Designing a minibinder against a bacterial enamine/imine deaminase

The binder covers a patch of this bacterial enamine/imine deaminase where helix ends, strands and loops meet, mixing hydrophobic side chains with acidic residues and arginines.

Target sequence: MGYAKREIDCNRVAKSKSPLAQGIMYGDLVFLSGQLGKNPDTGRLEDGTYSQTSRAMENIRQILDSIGLGMEDIIKTTIYMVDMSSIAEVNKAYSDYFQAKLPARSCVGVAELAGGAVVEIEIIAGR

Starting minibinder, 80 residues: MKYSRAEQREIARNANVDVENYTLEQLEELLKNTGPEKFSLADLFAIFFRLLWIPESGSKKWKKLMAIVEKAIAKAEAKQ

Co-folded model of the target and the binder:
């Protein structure tokens, strides 16, 4: 099994200055770097947990769309949060992005996230 | 009016072409032999999705073929 790795470089989301590819396609699988709630037009984090969650999900949707996939193609999500007491708020914003089938999910508390973000979302998708 | 990616995939299921395993060269030959304006929207989406996942994405030939297909899709969608 010798698939080439192919980088994803969607211009509809904020670019990272960190040493990462936005995502990697490998065979039928897609691995995205974690997405913060950064507004692509301003380059700034949205204000508050709900808005950062919704924006992170929208950024993921835009990246997947650029390679012909939708949110229904997500297999696994991992949610990193700095304040687990906000999980109901995160779940509300998150659930709006799925219709019927939900991906597998982990949700974990962390000490801090880059740029002072309150949430970061990472996904694995597939065709 | 544009279709969502899910809708495009559903439309592509009705394609008459079977391009799932075509190489870039086979896609070029297909487009040359049949002219892009003669494909149904379903055929065009099938070719488009194959191009999005083909290993040679980003090459000069790939960019040329993608531009041809995107133009044909836009034209076919305008006629609905």
């Amino acid at each position: 099994m010798g698939y080439a790795k192919r980088e994803i470089d969607c211009n509809r989301v904020a670019k990272s200055k960190s040493p990462l590819a936005q995502g990697i396609m490998y065979g039928d699988l897609v691995f995205l770097s974690g997405q913060l709630g950064k507004n692509p037009d301003t380059g700034r984090l949205e204000d508050g947990t709900y808005s950062q969650t919704s924006r992170a999900m929208e950024n993921i949707r835009q990246i997947l769309d650029s390679i012909g996939l939708g949110m229904e193609d997500i297999i696994k999500t991992t949610i990193y949060m700095v304040d687990m007491s906000s999980i109901a708020e995160v779940n509300k914003a998150y659930s709006d992005y799925f219709q019927a089938k939900l991906p597998a999910r982990s949700c974990v508390g962390v000490a801090e996230l880059a740029g002072g973000a309150v949430v970061e979302i990472e996904i694995i998708a597939g065709r | 009016m544009k279709y969502s990616r899910a809708e495009q995939r559903e439309i592509a299921r009705n394609a008459n072409v079977d391009v799932e395993n075509y190489t870039l060269e086979q896609l070029e030959e297909l487009l040359k032999n049949t002219g892009p304006e003669k494909f149904s929207l379903a055929d065009l989406f099938a070719i488009f999705f194959r191009l999005l996942w083909i290993p040679e994405s980003g090459s000069k030939k790939w960019k040329k073929l993608m531009a041809i297909v995107e133009k044909a899709i836009a034209k076919a969608e305008a006629k609905q």

All structures and binding changes here are computed predictions, not observations. Each variant is built on and compared with the best design so far, called the reference. Residues belong to the binder unless marked as the target's.

What does A6S+R9K+F39Y do? In helix 1, A6 grazes target E72, while R9 forms salt bridges with target E72 and D73 and hydrogen-bonds to the target G68 backbone. Loop residue F39 has no lasting contact.

Result: The combination is predicted to be neutral, so the reference stays. No reliable pose emerges to explain why.

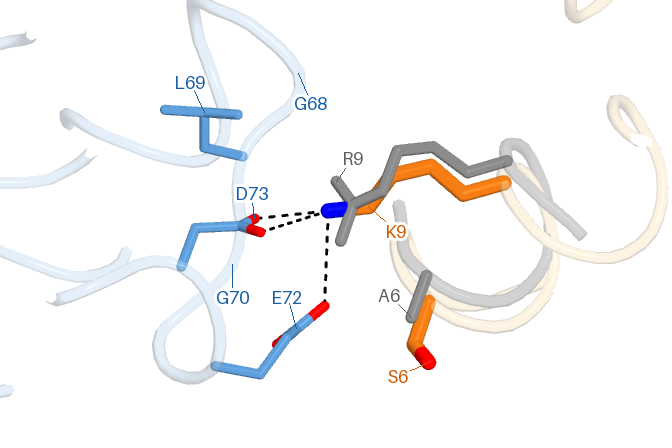
R9K and A6S near target E72 and D73, with old side chains gray, new ones orange and target residues blue. The close-ups each come from a single predicted structure, whose polar contacts are dashed; a bond that most other predictions lack is treated as absent in the text.

How about R5D+A6R+R9Q+F49H? Besides positions 6 and 9, this changes R5 in helix 1, salt-bridged to target D65, and F49 in helix 3, resting against target G68.

Result: Predicted binding is reduced. The pose is uncertain, but losing two arginines that face acidic residues is a plausible cause.

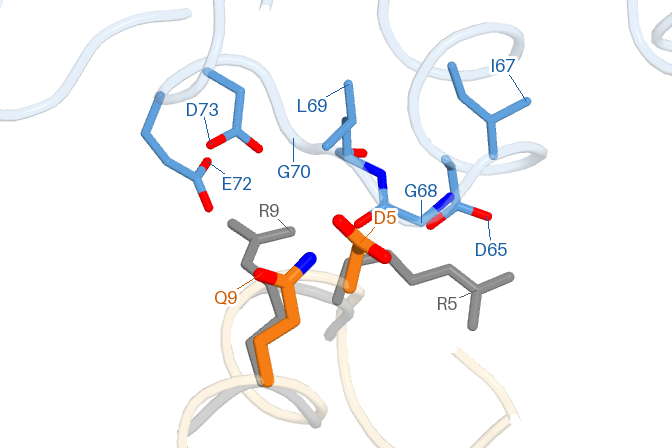
R5D and R9Q overlaid near target D65, E72 and D73.

What happens with A6S+R9K+F49I+R50Q? A6 and R9 face the target's acidic pair, F49 meets target G68, and neighboring R50 has no stable partner.

Result: It comes out ahead in the prediction and becomes the reference. S6 hydrogen-bonds to target E72, K9 pairs with target D73, I49 still meets target G68, and Q50 hydrogen-bonds to target R127. The W53 and I54 backbones gain hydrogen bonds to target R6, while W53 loses one to target I67. Since A6S+R9K brings no gain alongside F39Y, the helix 3 replacements probably matter, perhaps because glutamine suits positive target R127 better than arginine does.

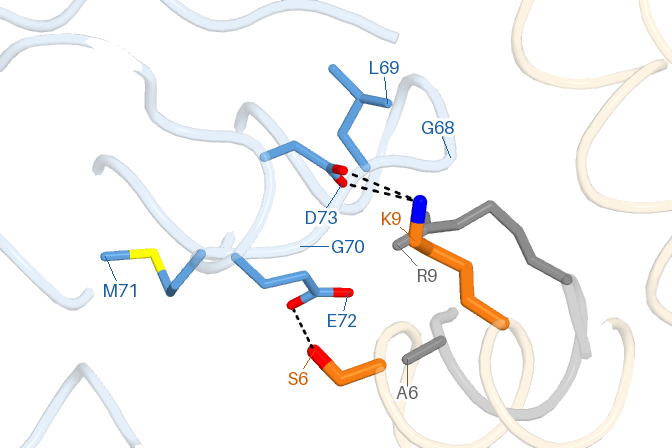
R9K and A6S beside target E72 and D73.

Where does S6M+K9H+L52E+I54V lead? S6 and K9 hold the acidic pair. In helix 3, L52 lies against target I67 and G68, and the I54 backbone bonds to target R6.

Result: It is predicted to be strongly deleterious, with no dependable pose. Putting charge into a hydrophobic contact while disturbing the helix 1 bonds may be responsible.

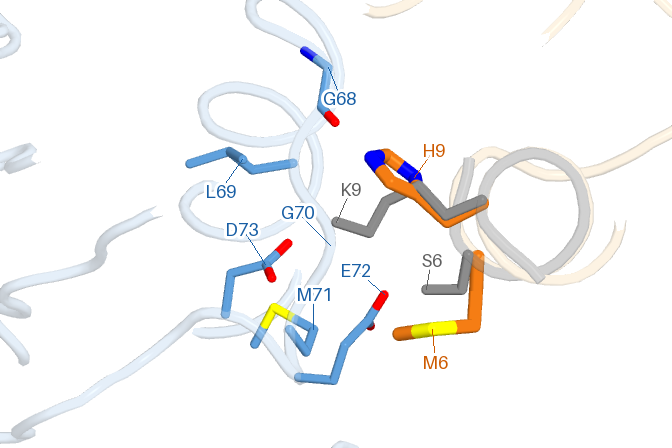
K9H and S6M overlaid near target E72 and D73.

What of R5M+N21R+W53S+I54E? R5 pairs with target D65, loop residue N21 brushes target R127, and I54 bonds to target R6. W53 nestles among target M25, D28, V30, L69 and R127.

Result: Predicted binding falls sharply. The placement is unresolved, but serine probably cannot fill the tryptophan's pocket, and methionine cannot form a salt bridge.

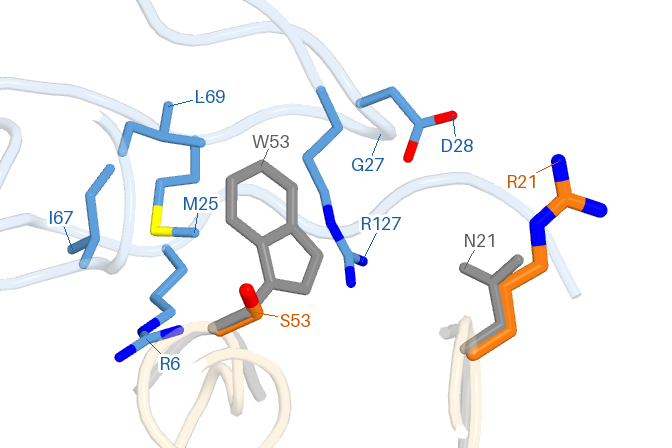
W53S and N21R overlaid near target M25, L69 and R127.

How does I54V+G58K fare? I54 meets target R6 through its backbone, and loop residue G58 has no regular contact.

Result: It comes out behind in the prediction, without a trustworthy pose. The old contacts offer no explanation.

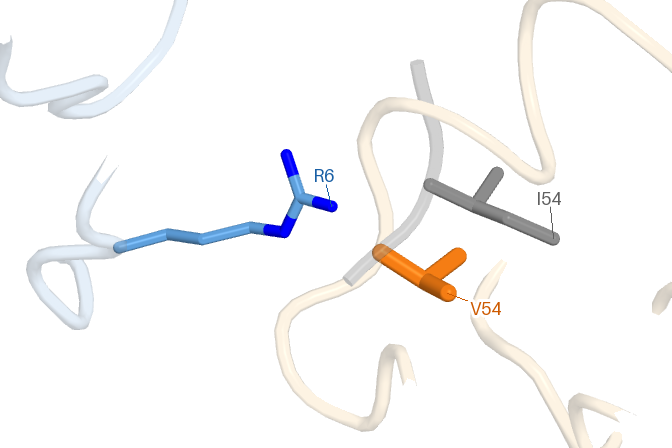
I54V beside target R6.

And I54V+K64E+M66L? The same I54 replacement joins two in helix 4, where neither old residue engages the target.

Result: This is predicted to weaken binding, and the pose is again uncertain. Suspicion falls on the shared valine, a poorer helix former, though it is never tested alone.

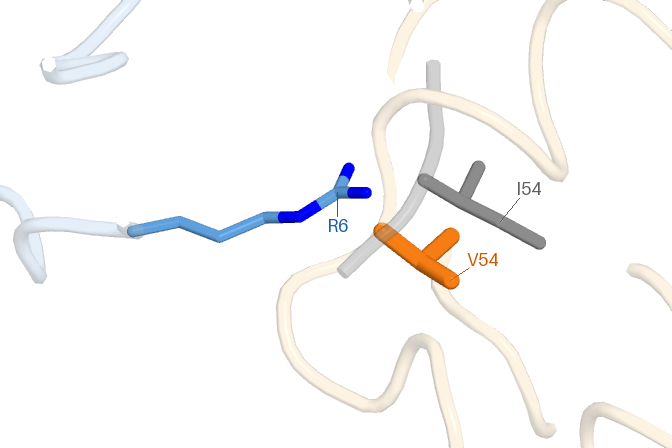
I54V with target R6.

What follows from Q50E+S57E? Q50 hydrogen-bonds to target R127, and loop residue S57 grazes target R6.

Result: Predicted binding is greatly reduced, with no settled pose. Acids near arginines look attractive, so simple charge pairing does not explain this.

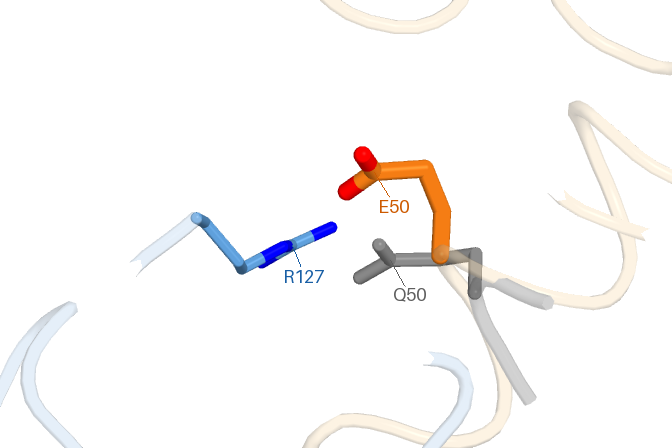
Q50E overlaid near target R127.

What about E10A+P55S+S57D? E10 in helix 1 has no lasting contact, while loop residues P55 and S57 lightly touch target R6.

Result: The variant is predicted to strengthen binding greatly and becomes the reference. S55 only skims target R6 and I67, and A10 and D57 have no steady partners, but the backbone of loop residue E20 gains a hydrogen bond to target R127. The benefit may be indirect, through loop shape or charge, and no single replacement can claim it.

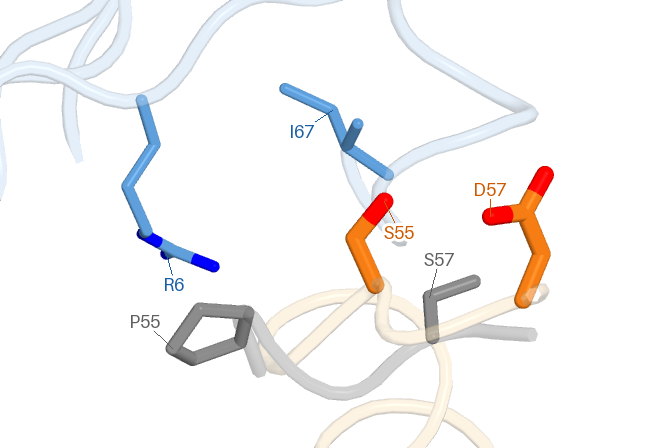
P55S and S57D near target R6 and I67, with the old binder overlaid on the new pose.

How does G58K+I68E compare? Neither G58 in the loop nor I68 in helix 4 holds the target.

Result: The pair is predicted to be beneficial and is carried into the reference. Neither new residue engages the target, so contacts do not explain the gain. It does add to the suspicion that valine is the liability in I54V+G58K.

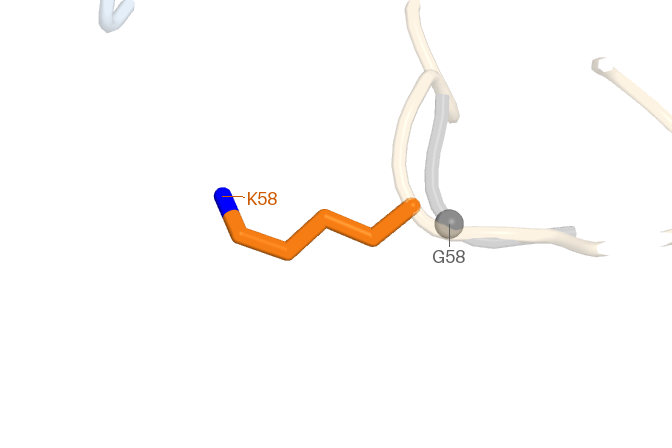
G58K, with no target residue close enough to draw.

What does R5L+K9Q+L52R bring? R5 and K9 form salt bridges with target D65 and D73, and L52 covers target I67 and G68.

Result: It lands far behind in the prediction, with no clear pose. Removing both bridging charges and making a hydrophobic contact polar could each contribute.

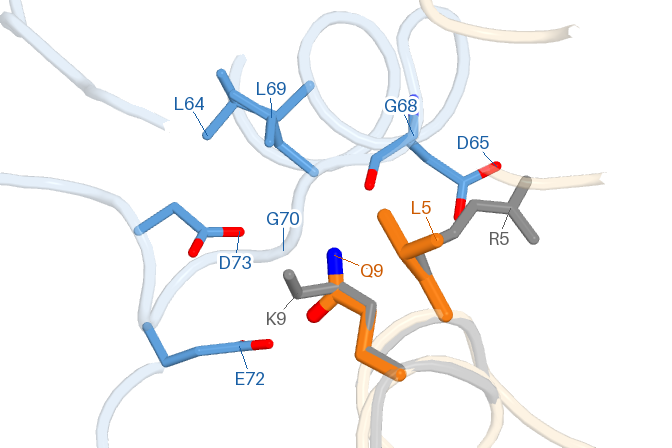
R5L and K9Q overlaid near target D65 and D73.

What if S6A+K9R+E77I restores two starting residues? S6 bonds to target E72, K9 pairs with target D73, and E77 in helix 4 has no stable contact.

Result: Predicted binding drops steeply. A6 loses the hydrogen bond, R9 pairs with target E72 instead, and I77 finds no partner. Serine and lysine may share the acidic pair more effectively, although E77I could also matter.

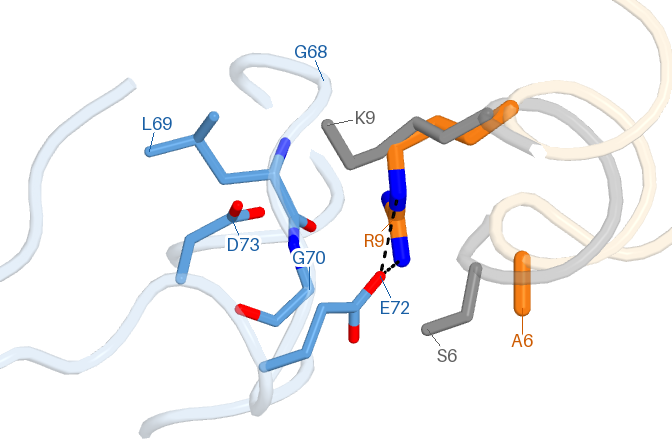
K9R and S6A beside target E72 and D73.

How does R5K+W53Y turn out? R5 bonds to both side chain and backbone of target D65, and W53 occupies the pocket around target M25 and L69.

Result: It is predicted to be strongly deleterious and yields no reliable pose. Charge and aromatic character are preserved, so size and shape probably matter at one or both positions.

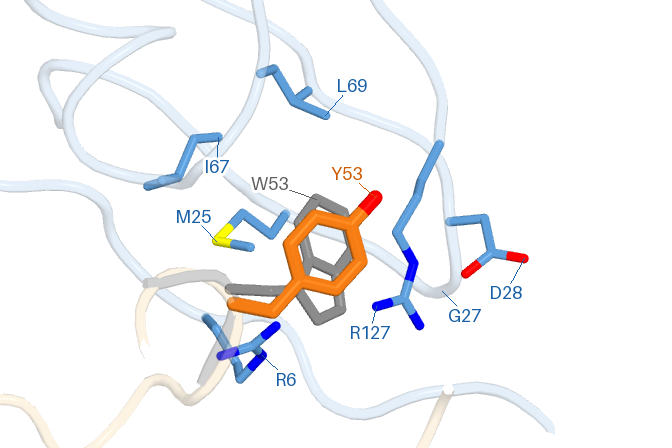
W53Y overlaid near target M25, L69 and R127.

What comes of S6H+K9R+I49H? S6 and K9 engage the acidic pair, while I49 now just brushes target G68.

Result: Predicted binding is much reduced. H6 bonds to target E72, R9 bridges both acids, and H49 bonds to the target G68 backbone, yet E20 loses its packing and salt bridge with target R127. The new side chains may shift the binder, trading a valuable distant contact for local ones.

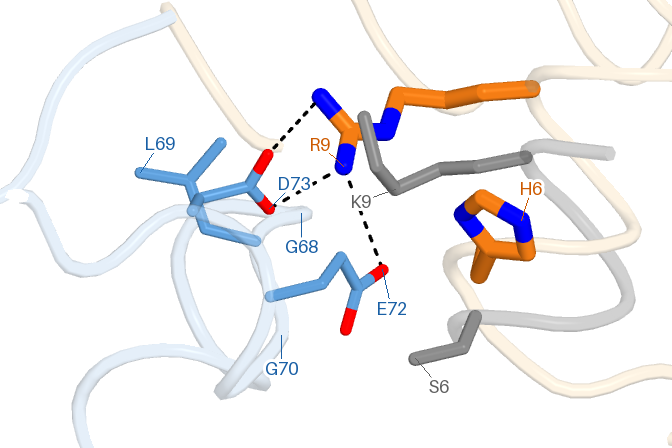
K9R and S6H beside target E72 and D73.

And W53Y+S55V? W53 fills its pocket, and S55 skims target R6 and I67.

Result: The prediction puts it far behind, with the pose unresolved. Both variants containing W53Y lose heavily, suggesting that tyrosine's smaller ring is a poor substitute.

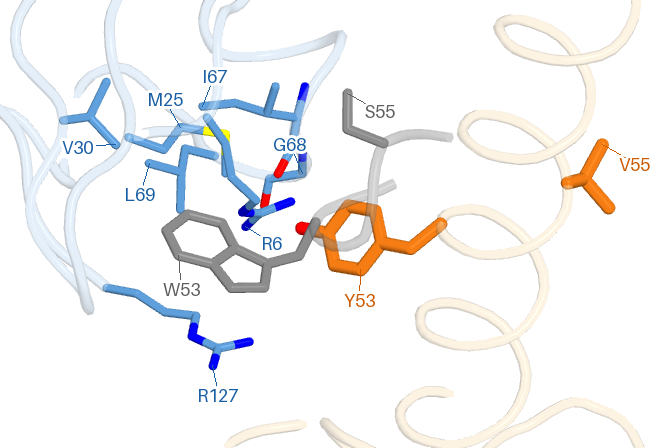
W53Y and S55V overlaid near target R6, M25 and V30.

What is the effect of S6E+K9A+Q50L+S55D? S6, K9 and Q50 bond to target E72, D73 and R127 respectively, and S55 lies near target R6.

Result: It is predicted to weaken binding severely. No firm pose emerges, but E6 may repel target E72, and alanine and leucine cannot make the old polar bonds.

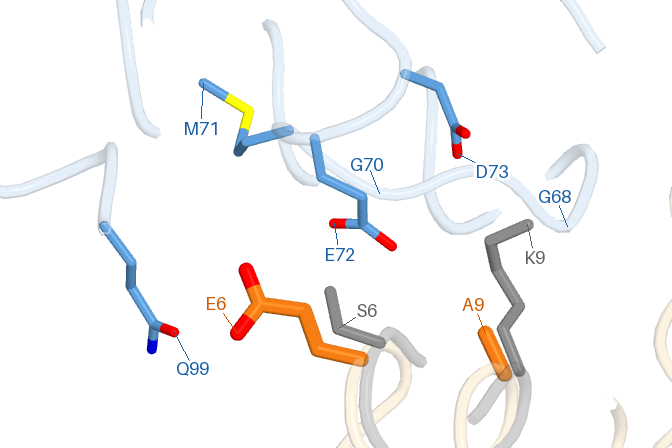
S6E and K9A overlaid near target E72 and D73.

How about K9N+N21F+L52V? K9 pairs with target D73, N21 now hydrogen-bonds to target R127, and L52 rests on target I67 and G68.

Result: Predicted binding is far lower, and the placement is uncertain. Lost polar bonds and a shorter hydrophobic side chain are plausible causes.

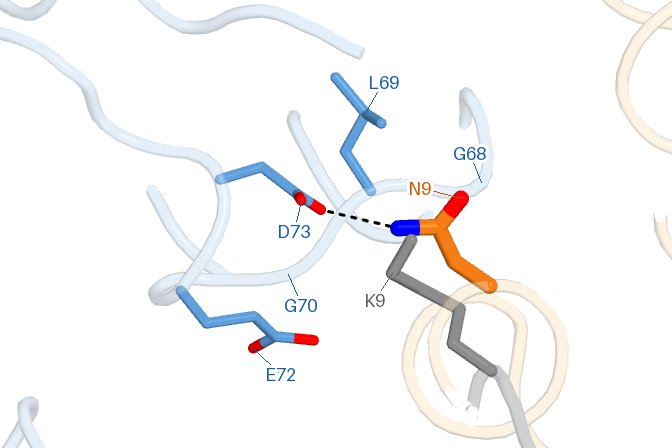
K9N beside target E72 and D73.

The best design overall carries A6S+R9K+E10A+F49I+R50Q+P55S+S57D+G58K+I68E. It comes out far ahead of the start in the prediction, with a confidently modelled interface.

Final sequence: MKYSRSEQKAIARNANVDVENYTLEQLEELLKNTGPEKFSLADLFAIFIQLLWISEDKSKKWKKLMAEVEKAIAKAEAKQ

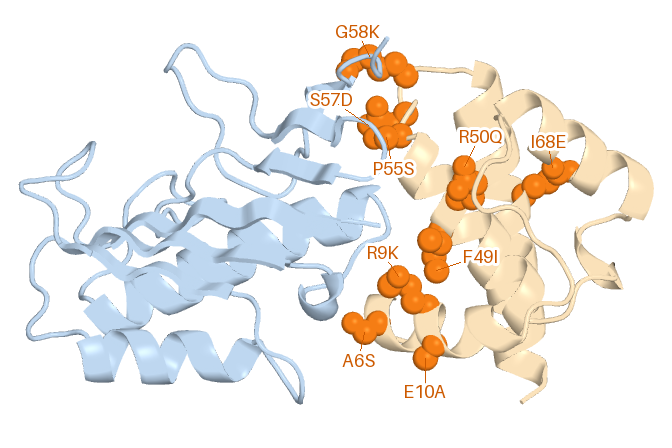
The final complex, with the target pale blue, the binder pale orange and side chains that differ from the start as orange spheres.

What, then, does this target want? The predictions favor tryptophan at 53 in the pocket lined by target M25, V30 and L69, with leucine at 52 against target I67 and G68. Along helix 1, they favor R5, a small hydrogen-bonding S6 and K9, facing target D65, E72 and D73 respectively. Polar E20, N21 and Q50 surround target R127, while the backbone at 53 and 54 holds target R6. The combinations bringing S55, D57 and K58 into the loop are also favored, despite little direct contact.

Because the replacements come in groups, lessons about single positions remain inferences. Still, the predictions argue against shrinking W53, charging position 52, removing the positive charges at 5 and 9, enlarging position 6 or placing valine at 54.